# Shaping a minibinder for a bacterial cupin, one step at a time

A tryptophan sits on a strand of this bacterial cupin domain-containing protein, flanked by a glutamine and a glycine. Our starting design, a 65-residue minibinder, lies against that strand and its neighbors. Every structure and binding outcome here is a computed prediction, with no measurement behind it.

The target: MSNLPVAVDLYSLAIDAASPGPQWGLETDDLNATLLVWPAGEGVAEHVNDEVDVLIVGVEGEGAVTVDGRRVPLGAGQTILVPKGSLRSVTATTPRFGHLNVHRRRRKLAVGTIPNRQANGNEQFHP

The starting binder: QEYNSNDFIGVKALADYSKPNTYHLYYTRKNGTLLKAPEPSTVKLKEGDIVTDKDGKEYPVTLID

Predicted structure:
Amino acid sequence: MSNLPVAVDLYSLAIDAASPGPQWGLETDDLNATLLVWPAGEGVAEHVNDEVDVLIVGVEGEGAVTVDGRRVPLGAGQTILVPKGSLRSVTATTPRFGHLNVHRRRRKLAVGTIPNRQANGNEQFHP
Amino acid sequence: QEYNSNDFIGVKALADYSKPNTYHLYYTRKNGTLLKAPEPSTVKLKEGDIVTDKDGKEYPVTLID
Repeated sequence: MSNLPVAVDLYSLAIDAASPGPQWGLETDDLNATLLVWPAGEGVAEHVNDEVDVLIVGVEGEGAVTVDGRRVPLGAGQTILVPKGSLRSVTATTPRFGHLNVHRRRRKLAVGTIPNRQANGNEQFHP
Repeated sequence: QEYNSNDFIGVKALADYSKPNTYHLYYTRKNGTLLKAPEPSTVKLKEGDIVTDKDGKEYPVTLID
């Protein structure tokens, strides 16, 4: 591999977003990072993730991150930890809200377990 | 942005929690740029599941939170 490390301008990517949702992202064996951008009133609907803690870093604009019923304003340069198991949502409160989500890779398989089928990931049994 | 499966190294999936088993899919490039797939997935996905593009190329799924 011949690529050199290159800094990414997340602010520029956020202000240039052409559509809602993920704009940029990378993953390694250890980390998953995604820049998401939402117009006012949009975001990520309420849900629980039992697998990973998520660090949410505000990049541009302002949004509300709700964690277990507590609504926290999050703006550019601010960060909040959303622990696994919490009930969380994200909503843009300015015309645009860009945020970077960083978490560990979810576990695919443990050593010695039967792998999921590669042609289709669903192994639910049906008679 | 132009669809070119030679550029894609994986797929990120963002769940649409307002609908059952619904995920918006994004092809990922080595430099981190994304291309949104035109149709959502309507089957349950988990980390490492395989999805296939219109050209028959297979990708591992990475779930976004």

In the starting model, the binder's first strand sets K12 beside the target's E27 and L14 against the target's P22, L36 and W38. Its third strand follows the target's Q23 to G25, and its terminal D65 reaches the target's H47, N49 and H103. Each step makes substitutions in the binder and is compared with the working design, the best so far.

## 1. L14->M + D49->S

Would L14->M + D49->S likely compromise the binder's hold on the target? Unlikely; the predicted hold stays about the same. Methionine keeps leucine's hydrophobic contacts with the target's P22, L36 and W38 and extends to V44, while the binder's Y17 loses touch with that valine. Binder position 49 gives up only a glancing contact with the target's N116. The working design is unchanged.

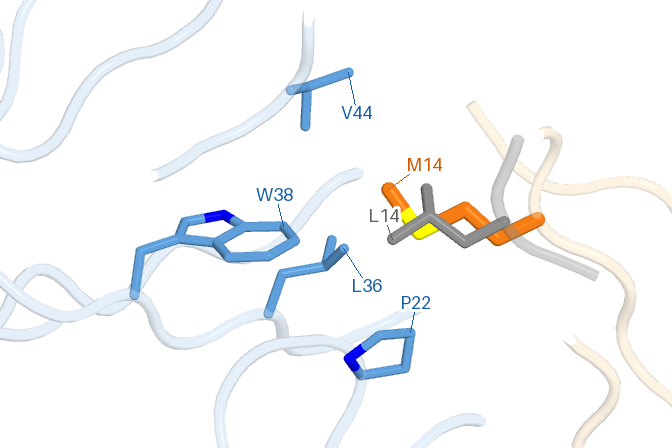
L14->M beside the target's P22, L36, W38 and V44, with the old side chain gray, the new one orange and target residues blue. In every panel, a dashed line is a polar contact in that particular model; only those that persist from model to model count as bonds in the text.

## 2. K12->L + G32->A

Up, down or flat: how does K12->L + G32->A affect predicted binding? Sharply down, with no reliable placement for the binder. Its K12 had formed a salt bridge with the target's E27 and hydrogen bonds to N32, T34 and the A33 backbone, which a leucine side chain cannot do. The binder's G32 had paired backbone to backbone with the target's G25, where an added methyl might fit awkwardly. Either substitution could be responsible, and both are dropped.

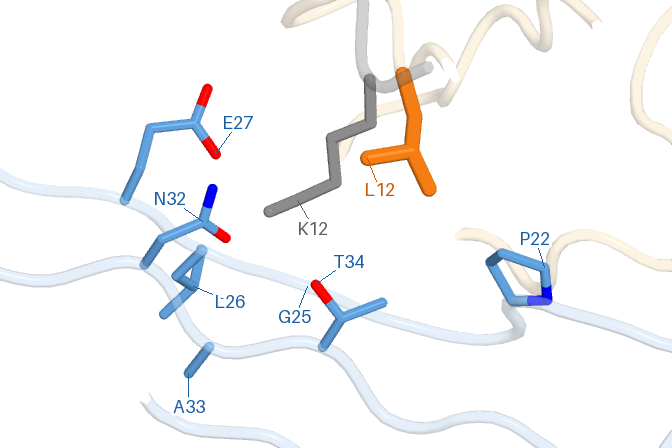
K12->L, laid onto the earlier design's pose, with the target's G25, E27, N32, A33 and T34.

## 3. A15->P + K46->D

Is A15->P + K46->D expected to increase affinity? No; little change is expected. Binder position 15 has no lasting target contact as either residue, and position 46 loses only a faint brush with the target's N116. Both appear peripheral in this pose, and neither substitution is kept.

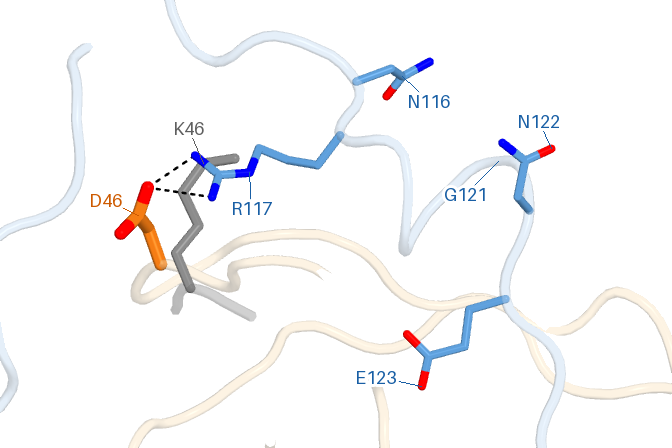
K46->D near the target's N116, R117 and E123.

## 4. L34->F + E58->V

Would L34->F + E58->V likely weaken the binder's grip? Probably not; the modelled grip is much the same. On the binder's third strand, phenylalanine covers the target's P22, Q23 and W24 as leucine did, and also reaches the target's T34. Binder position 58 stays clear of the target. The patch seems to accept a larger hydrophobic group without rewarding it, so the working design stands.

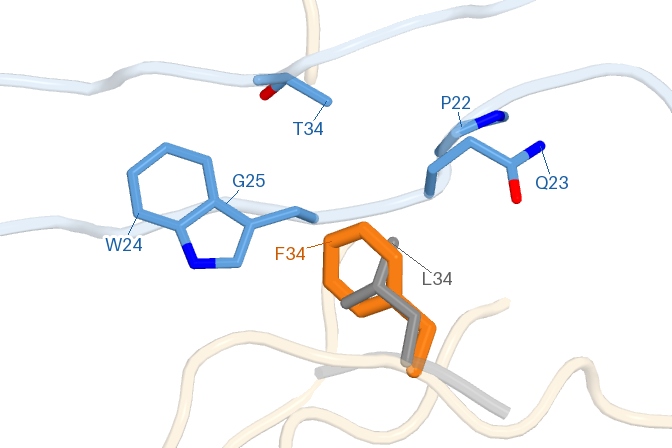
L34->F with the target's P22, Q23, W24 and T34.

## 5. V43->I

Does V43->I send predicted binding up, down or leave it flat? Flat. The extra carbon lets this binder loop residue touch the target's N120, where valine had no consistent partner. A small nonpolar contact with a polar loop residue probably offers little, and valine stays.

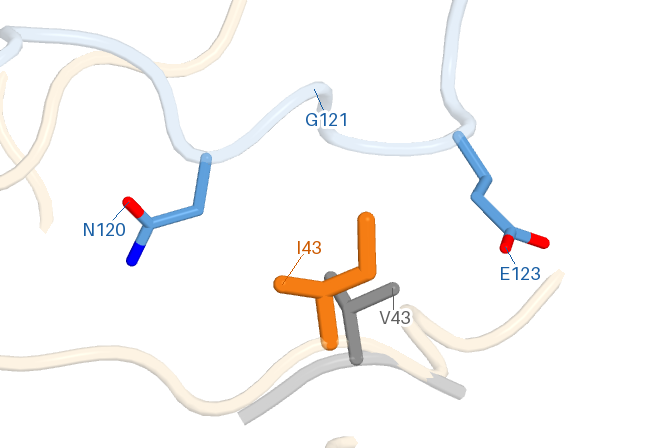
V43->I near the target's N120, G121 and E123.

## 6. L14->F

Is L14->F expected to raise affinity for the target? Yes, an increase is expected. The ring keeps the contacts with the target's P22, L36 and W38 and adds V44. The pose shifts too, and the binder's L34 gains a backbone hydrogen bond with the target's Q23.

Methionine also reached V44 in step 1 with no predicted gain, so reach alone is an unlikely explanation. A broad, rigid aromatic face may fit better among proline, tryptophan and aliphatic side chains. F14 enters the working design.

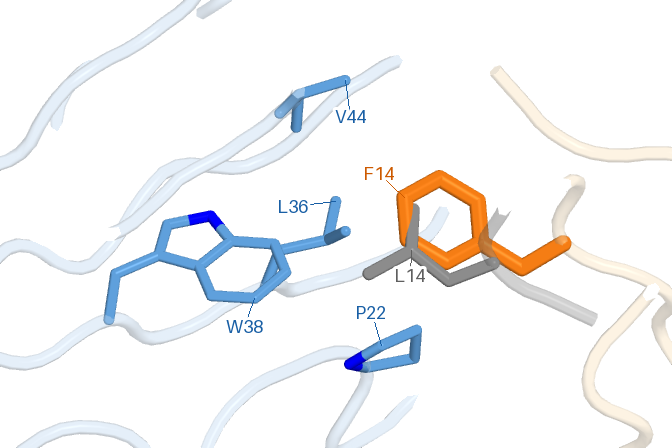
L14->F among the target's P22, L36, W38 and V44.

## 7. K12->R

Would K12->R likely compromise the hold? Unlikely; the hold is predicted to tighten. With F14 in place, the binder's lysine had kept its links to the target's E27 and N32 but lost its hydrogen bond to T34. Arginine retains the E27 salt bridge and the N32 bond and, as the pose shifts again, trades contact with the target's L26 for hydrogen bonds to T34 and the A33 backbone.

Its guanidinium group spreads hydrogen bond donors over a wide arc, which plausibly suits this cluster of acceptors. R12 is carried forward.

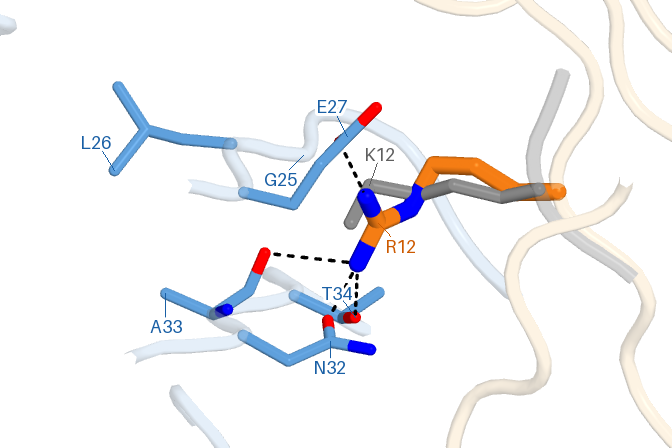
K12->R with the target's G25, L26, E27, N32, A33 and T34.

## 8. A37->V

Up, down or flat: what does A37->V do to computed binding? Flat. Valine gives this binder loop a hydrophobic contact with the target's F125 that alanine lacked, while the backbone bond between binder L34 and target Q23 disappears. The two effects may offset each other, or both may be minor. Alanine stays.

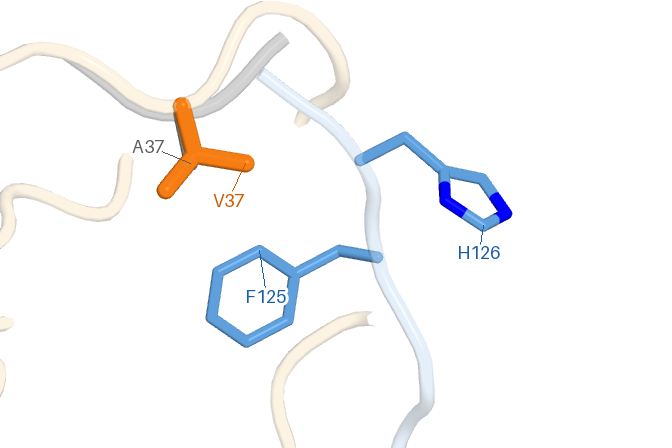
A37->V near the target's F125 and H126.

## 9. N31->D + E39->K

Should we expect higher affinity from N31->D + E39->K? No; about the same is expected. Binder residue 31 bonds to the target's W24 through its own backbone, so aspartate serves as asparagine did. The new lysine meets the target's Q124, and the binder's E58 gains a salt bridge with the target's R117. These outlying contacts bring no evident benefit, and the pair is set aside.

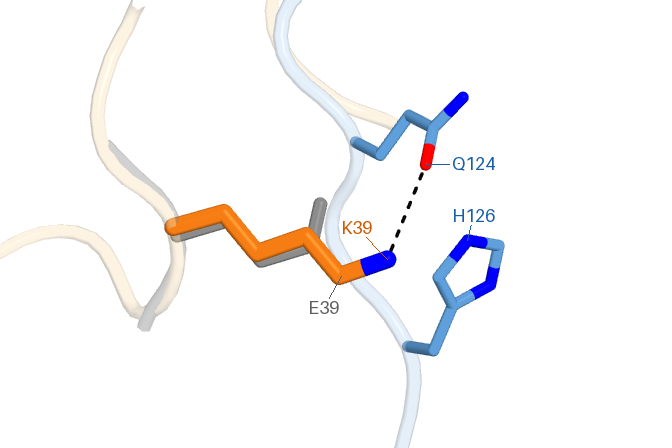
E39->K near the target's Q124 and H126.

## 10. V43->I

Would V43->I likely loosen the hold now that F14 and R12 are present? Unlikely; the predicted hold hardly changes. Neither side chain keeps in contact with the target here, so even the touch on its N120 from step 5 is absent. Valine stays again.

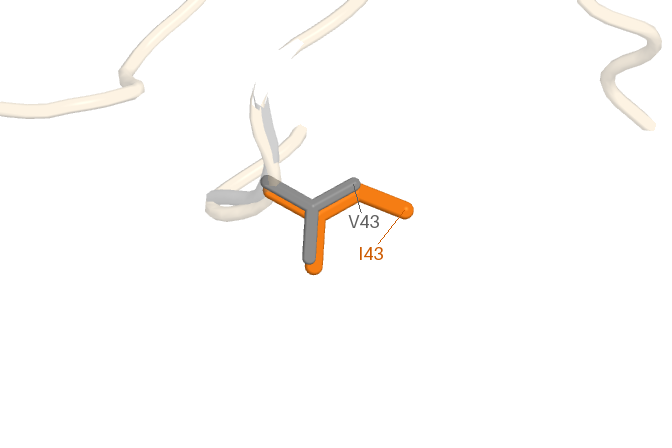
V43->I, with no target residue close enough to draw.

## 11. N31->D + K46->D

Is predicted binding up, down or flat with N31->D + K46->D? Up. The local contacts don't explain it: binder residue 31 keeps its backbone bond to the target's W24, and residue 46 rests against the target's L109 before and after. Elsewhere, the binder's D65 settles against the target's V52 and R106, while a few hydrogen bonds are lost.

A more negative binder may suit the target's basic R105 to K108 loop. Each substitution has appeared in a different pair with no predicted gain, however, so neither can take the credit alone. Both join the working design.

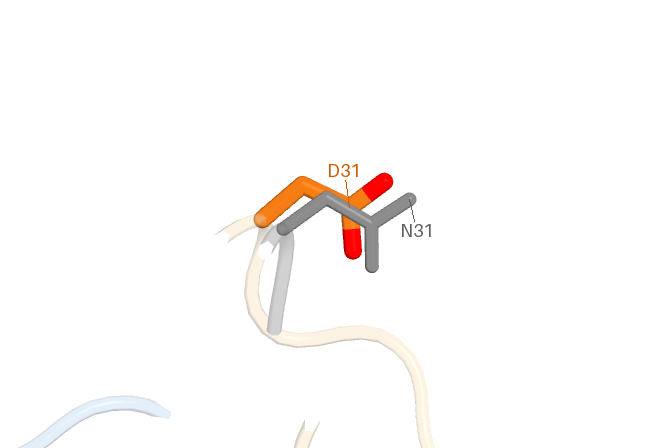
N31->D, with no target residue near enough to be shown.

## 12. Y17->G + E58->R

Is Y17->G + E58->R expected to improve affinity? No; a large decrease is expected. The binder's Y17 had leaned on the target's V44 and H47 and hydrogen bonded to the histidine, whereas glycine only grazes the target's A45. Binder position 58 has no stable partner before or after.

Losing the ring, and perhaps loosening its loop, is the likelier cause, though the charge reversal could contribute. Both substitutions are discarded.

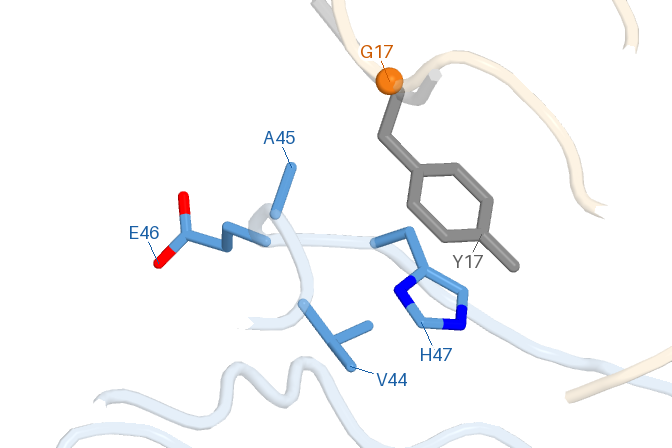
Y17->G with the target's V44, A45, E46 and H47.

## 13. L34->V

Would L34->V likely compromise the binder's hold? Yes, the models point to a weaker hold. Leucine spans the target's P22, Q23 and W24, but the shorter valine reaches only Q23. Since phenylalanine was tolerated in step 4, the position seems to need enough length to cover both the proline and the tryptophan. Leucine stays.

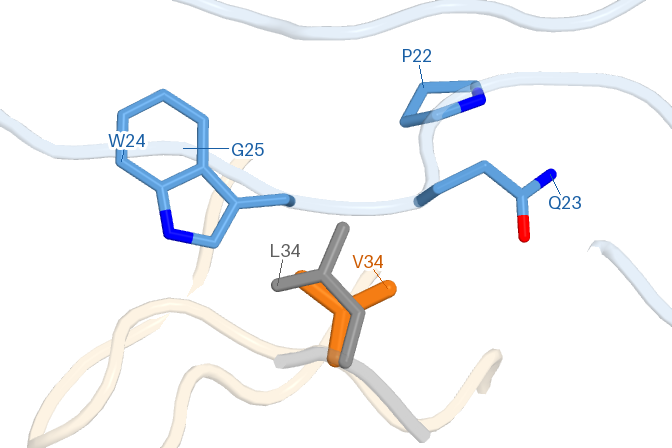
L34->V with the target's P22, Q23, W24 and G25.

## 14. F14->I

Up, down or flat: where does F14->I take predicted binding? Far down. Isoleucine keeps the target's P22 but loses L36, W38 and V44, and the binder's Y17 also slips off V44. Leucine is the same size and reached L36 and W38, so shape probably matters: isoleucine branches next to the backbone and seems unable to put its bulk into the pocket. F14 remains.

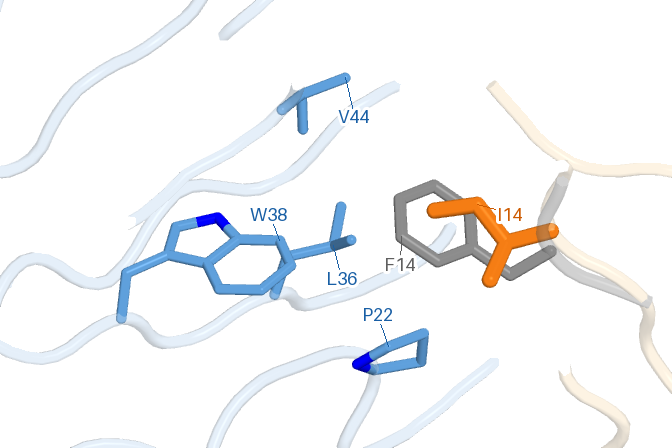
F14->I among the target's P22, L36, W38 and V44.

## 15. K30->R

Is K30->R expected to increase affinity? No; essentially no change is expected. The binder's lysine touches the target's N3, and arginine lets that contact go while keeping the charge. This loop contact seems dispensable, and the working design keeps its lysine.

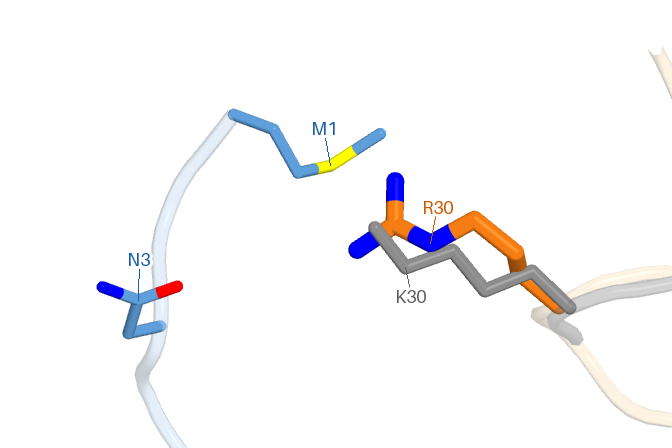
K30->R near the target's M1 and N3.

## 16. T33->F

Would T33->F likely weaken the hold on the target? Yes, and the predicted loss is large. The binder's threonine only skims the target's Q23 and W24, while phenylalanine reaches the target's L13. Meanwhile the binder's D65 loses its close fit against the target's V52, H103 and R106.

A bulky ring in the third strand may disturb how the binder seats, and threonine is itself a good strand former. It stays.

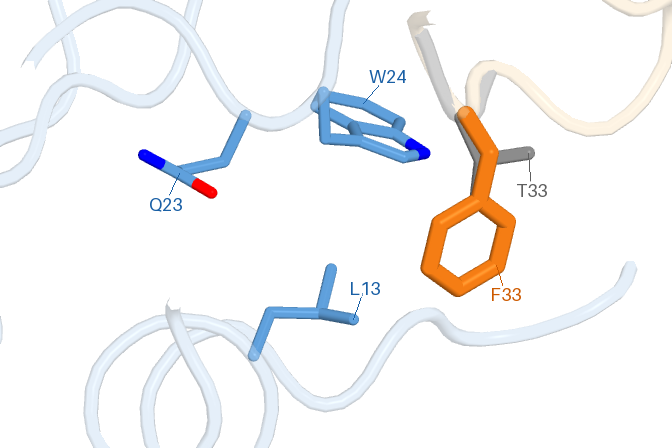
T33->F with the target's L13, Q23 and W24.

## 17. Y3->M

Does Y3->M move computed binding up, down or not at all? Down. Neither residue has a persistent target contact, and the one loss elsewhere is the binder's D65 resting on the target's R106. The interface offers little explanation, though the tyrosine may support the binder's own fold. Y3 is retained.

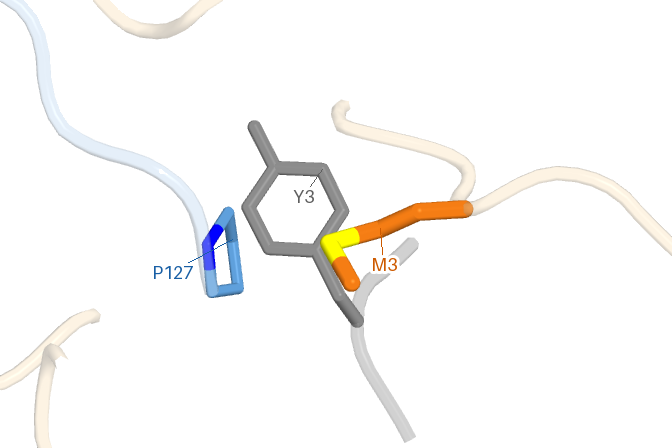
Y3->M, with the old binder laid onto the new pose, near the target's P127.

## 18. T33->Y

Is T33->Y expected to strengthen binding? No; a decrease is expected, though milder than with phenylalanine. Tyrosine likewise trades threonine's light touch on the target's Q23 and W24 for contact with L13. The pose shifts, and binder L34 regains its backbone bond to target Q23, but that evidently does not compensate. Aromatic bulk appears to suit this position poorly, so threonine stays.

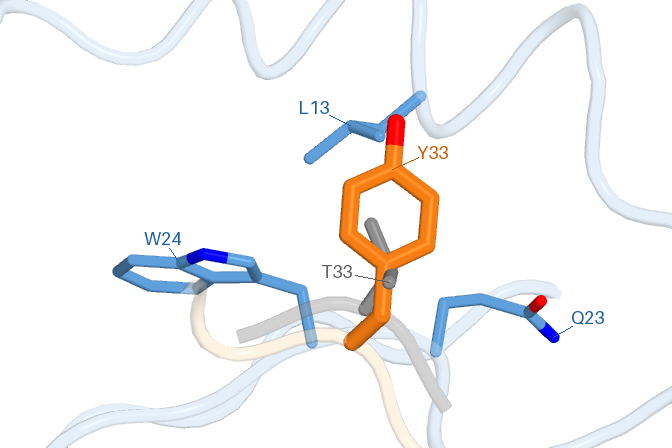
T33->Y with the target's L13, Q23 and W24.

## 19. G32->N

Would G32->N likely compromise the hold? Unlikely; the predicted hold stays about level. Asparagine preserves the backbone pairing with the target's G25, adds a side-chain hydrogen bond to that same backbone and leans on W24. As the pose shifts, the binder's D31 loses its bond to the target's W24.

Glycine is therefore not essential here, although asparagine is unusually good at adopting glycine-like backbone shapes and alanine may behave differently. The working design keeps G32.

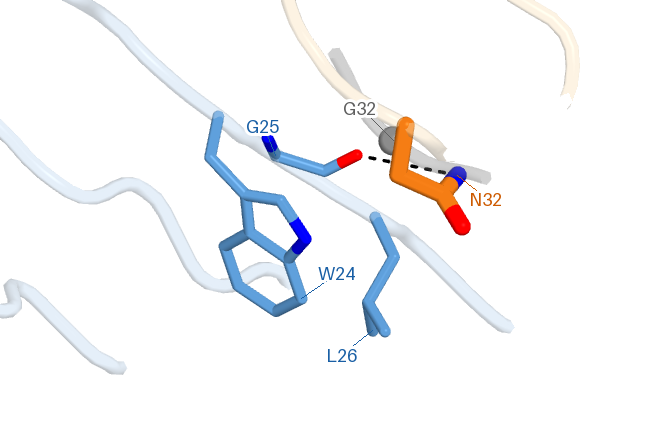
G32->N with the target's W24, G25 and L26.

## What this target wants from a binder

The best design is the one from step 11, carrying K12->R + L14->F + N31->D + K46->D. It is predicted to bind far better than the start, with a confidently modelled interface.

Its sequence: QEYNSNDFIGVRAFADYSKPNTYHLYYTRKDGTLLKAPEPSTVKLDEGDIVTDKDGKEYPVTLID

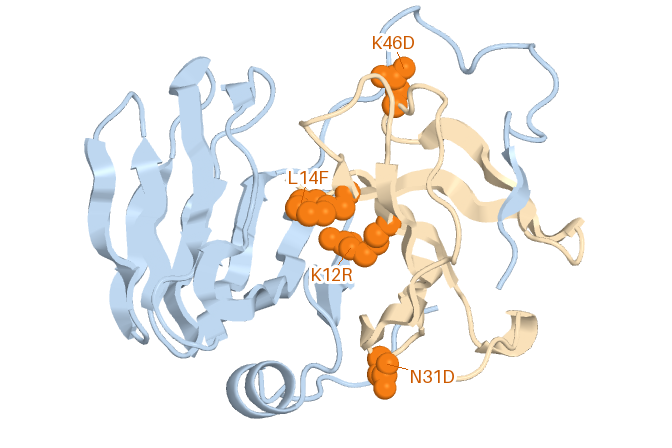
The whole final complex, with the target pale blue, the binder pale orange and side chains that differ from the start as orange spheres.

The predictions favor two anchors on the binder's first strand. Position 14 does best with phenylalanine, filling the hydrophobic pocket of the target's P22, L36, W38 and V44. Position 12 does best with arginine, a positive hydrogen bond donor for the target's E27, N32, A33 and T34. In the following loop, the binder's Y17 is probably worth keeping for its contacts with the target's V44 and H47.

On the third strand, the models favor backbone pairing between binder position 32 and the target's G25, a compact threonine at 33, and a hydrophobic side chain at 34 long enough to cover the target's P22 and W24. They also favor the aspartates at binder positions 31 and 46 as a pair. The binder's E47 and D65 form salt bridges with the target's R105 and R106, and its I64 rests on the target's P22 and T34, though no step tests those binder residues.

The predictions argue against short or beta-branched side chains at binder positions 14 and 34, aromatic rings at 33, and methionine in place of Y3. Removing the charge at 12 or the ring at 17 also looks risky, although each was tried only alongside another substitution. Extra contacts at the rim bring little predicted benefit, so the models favor refining the fit at the center of the site.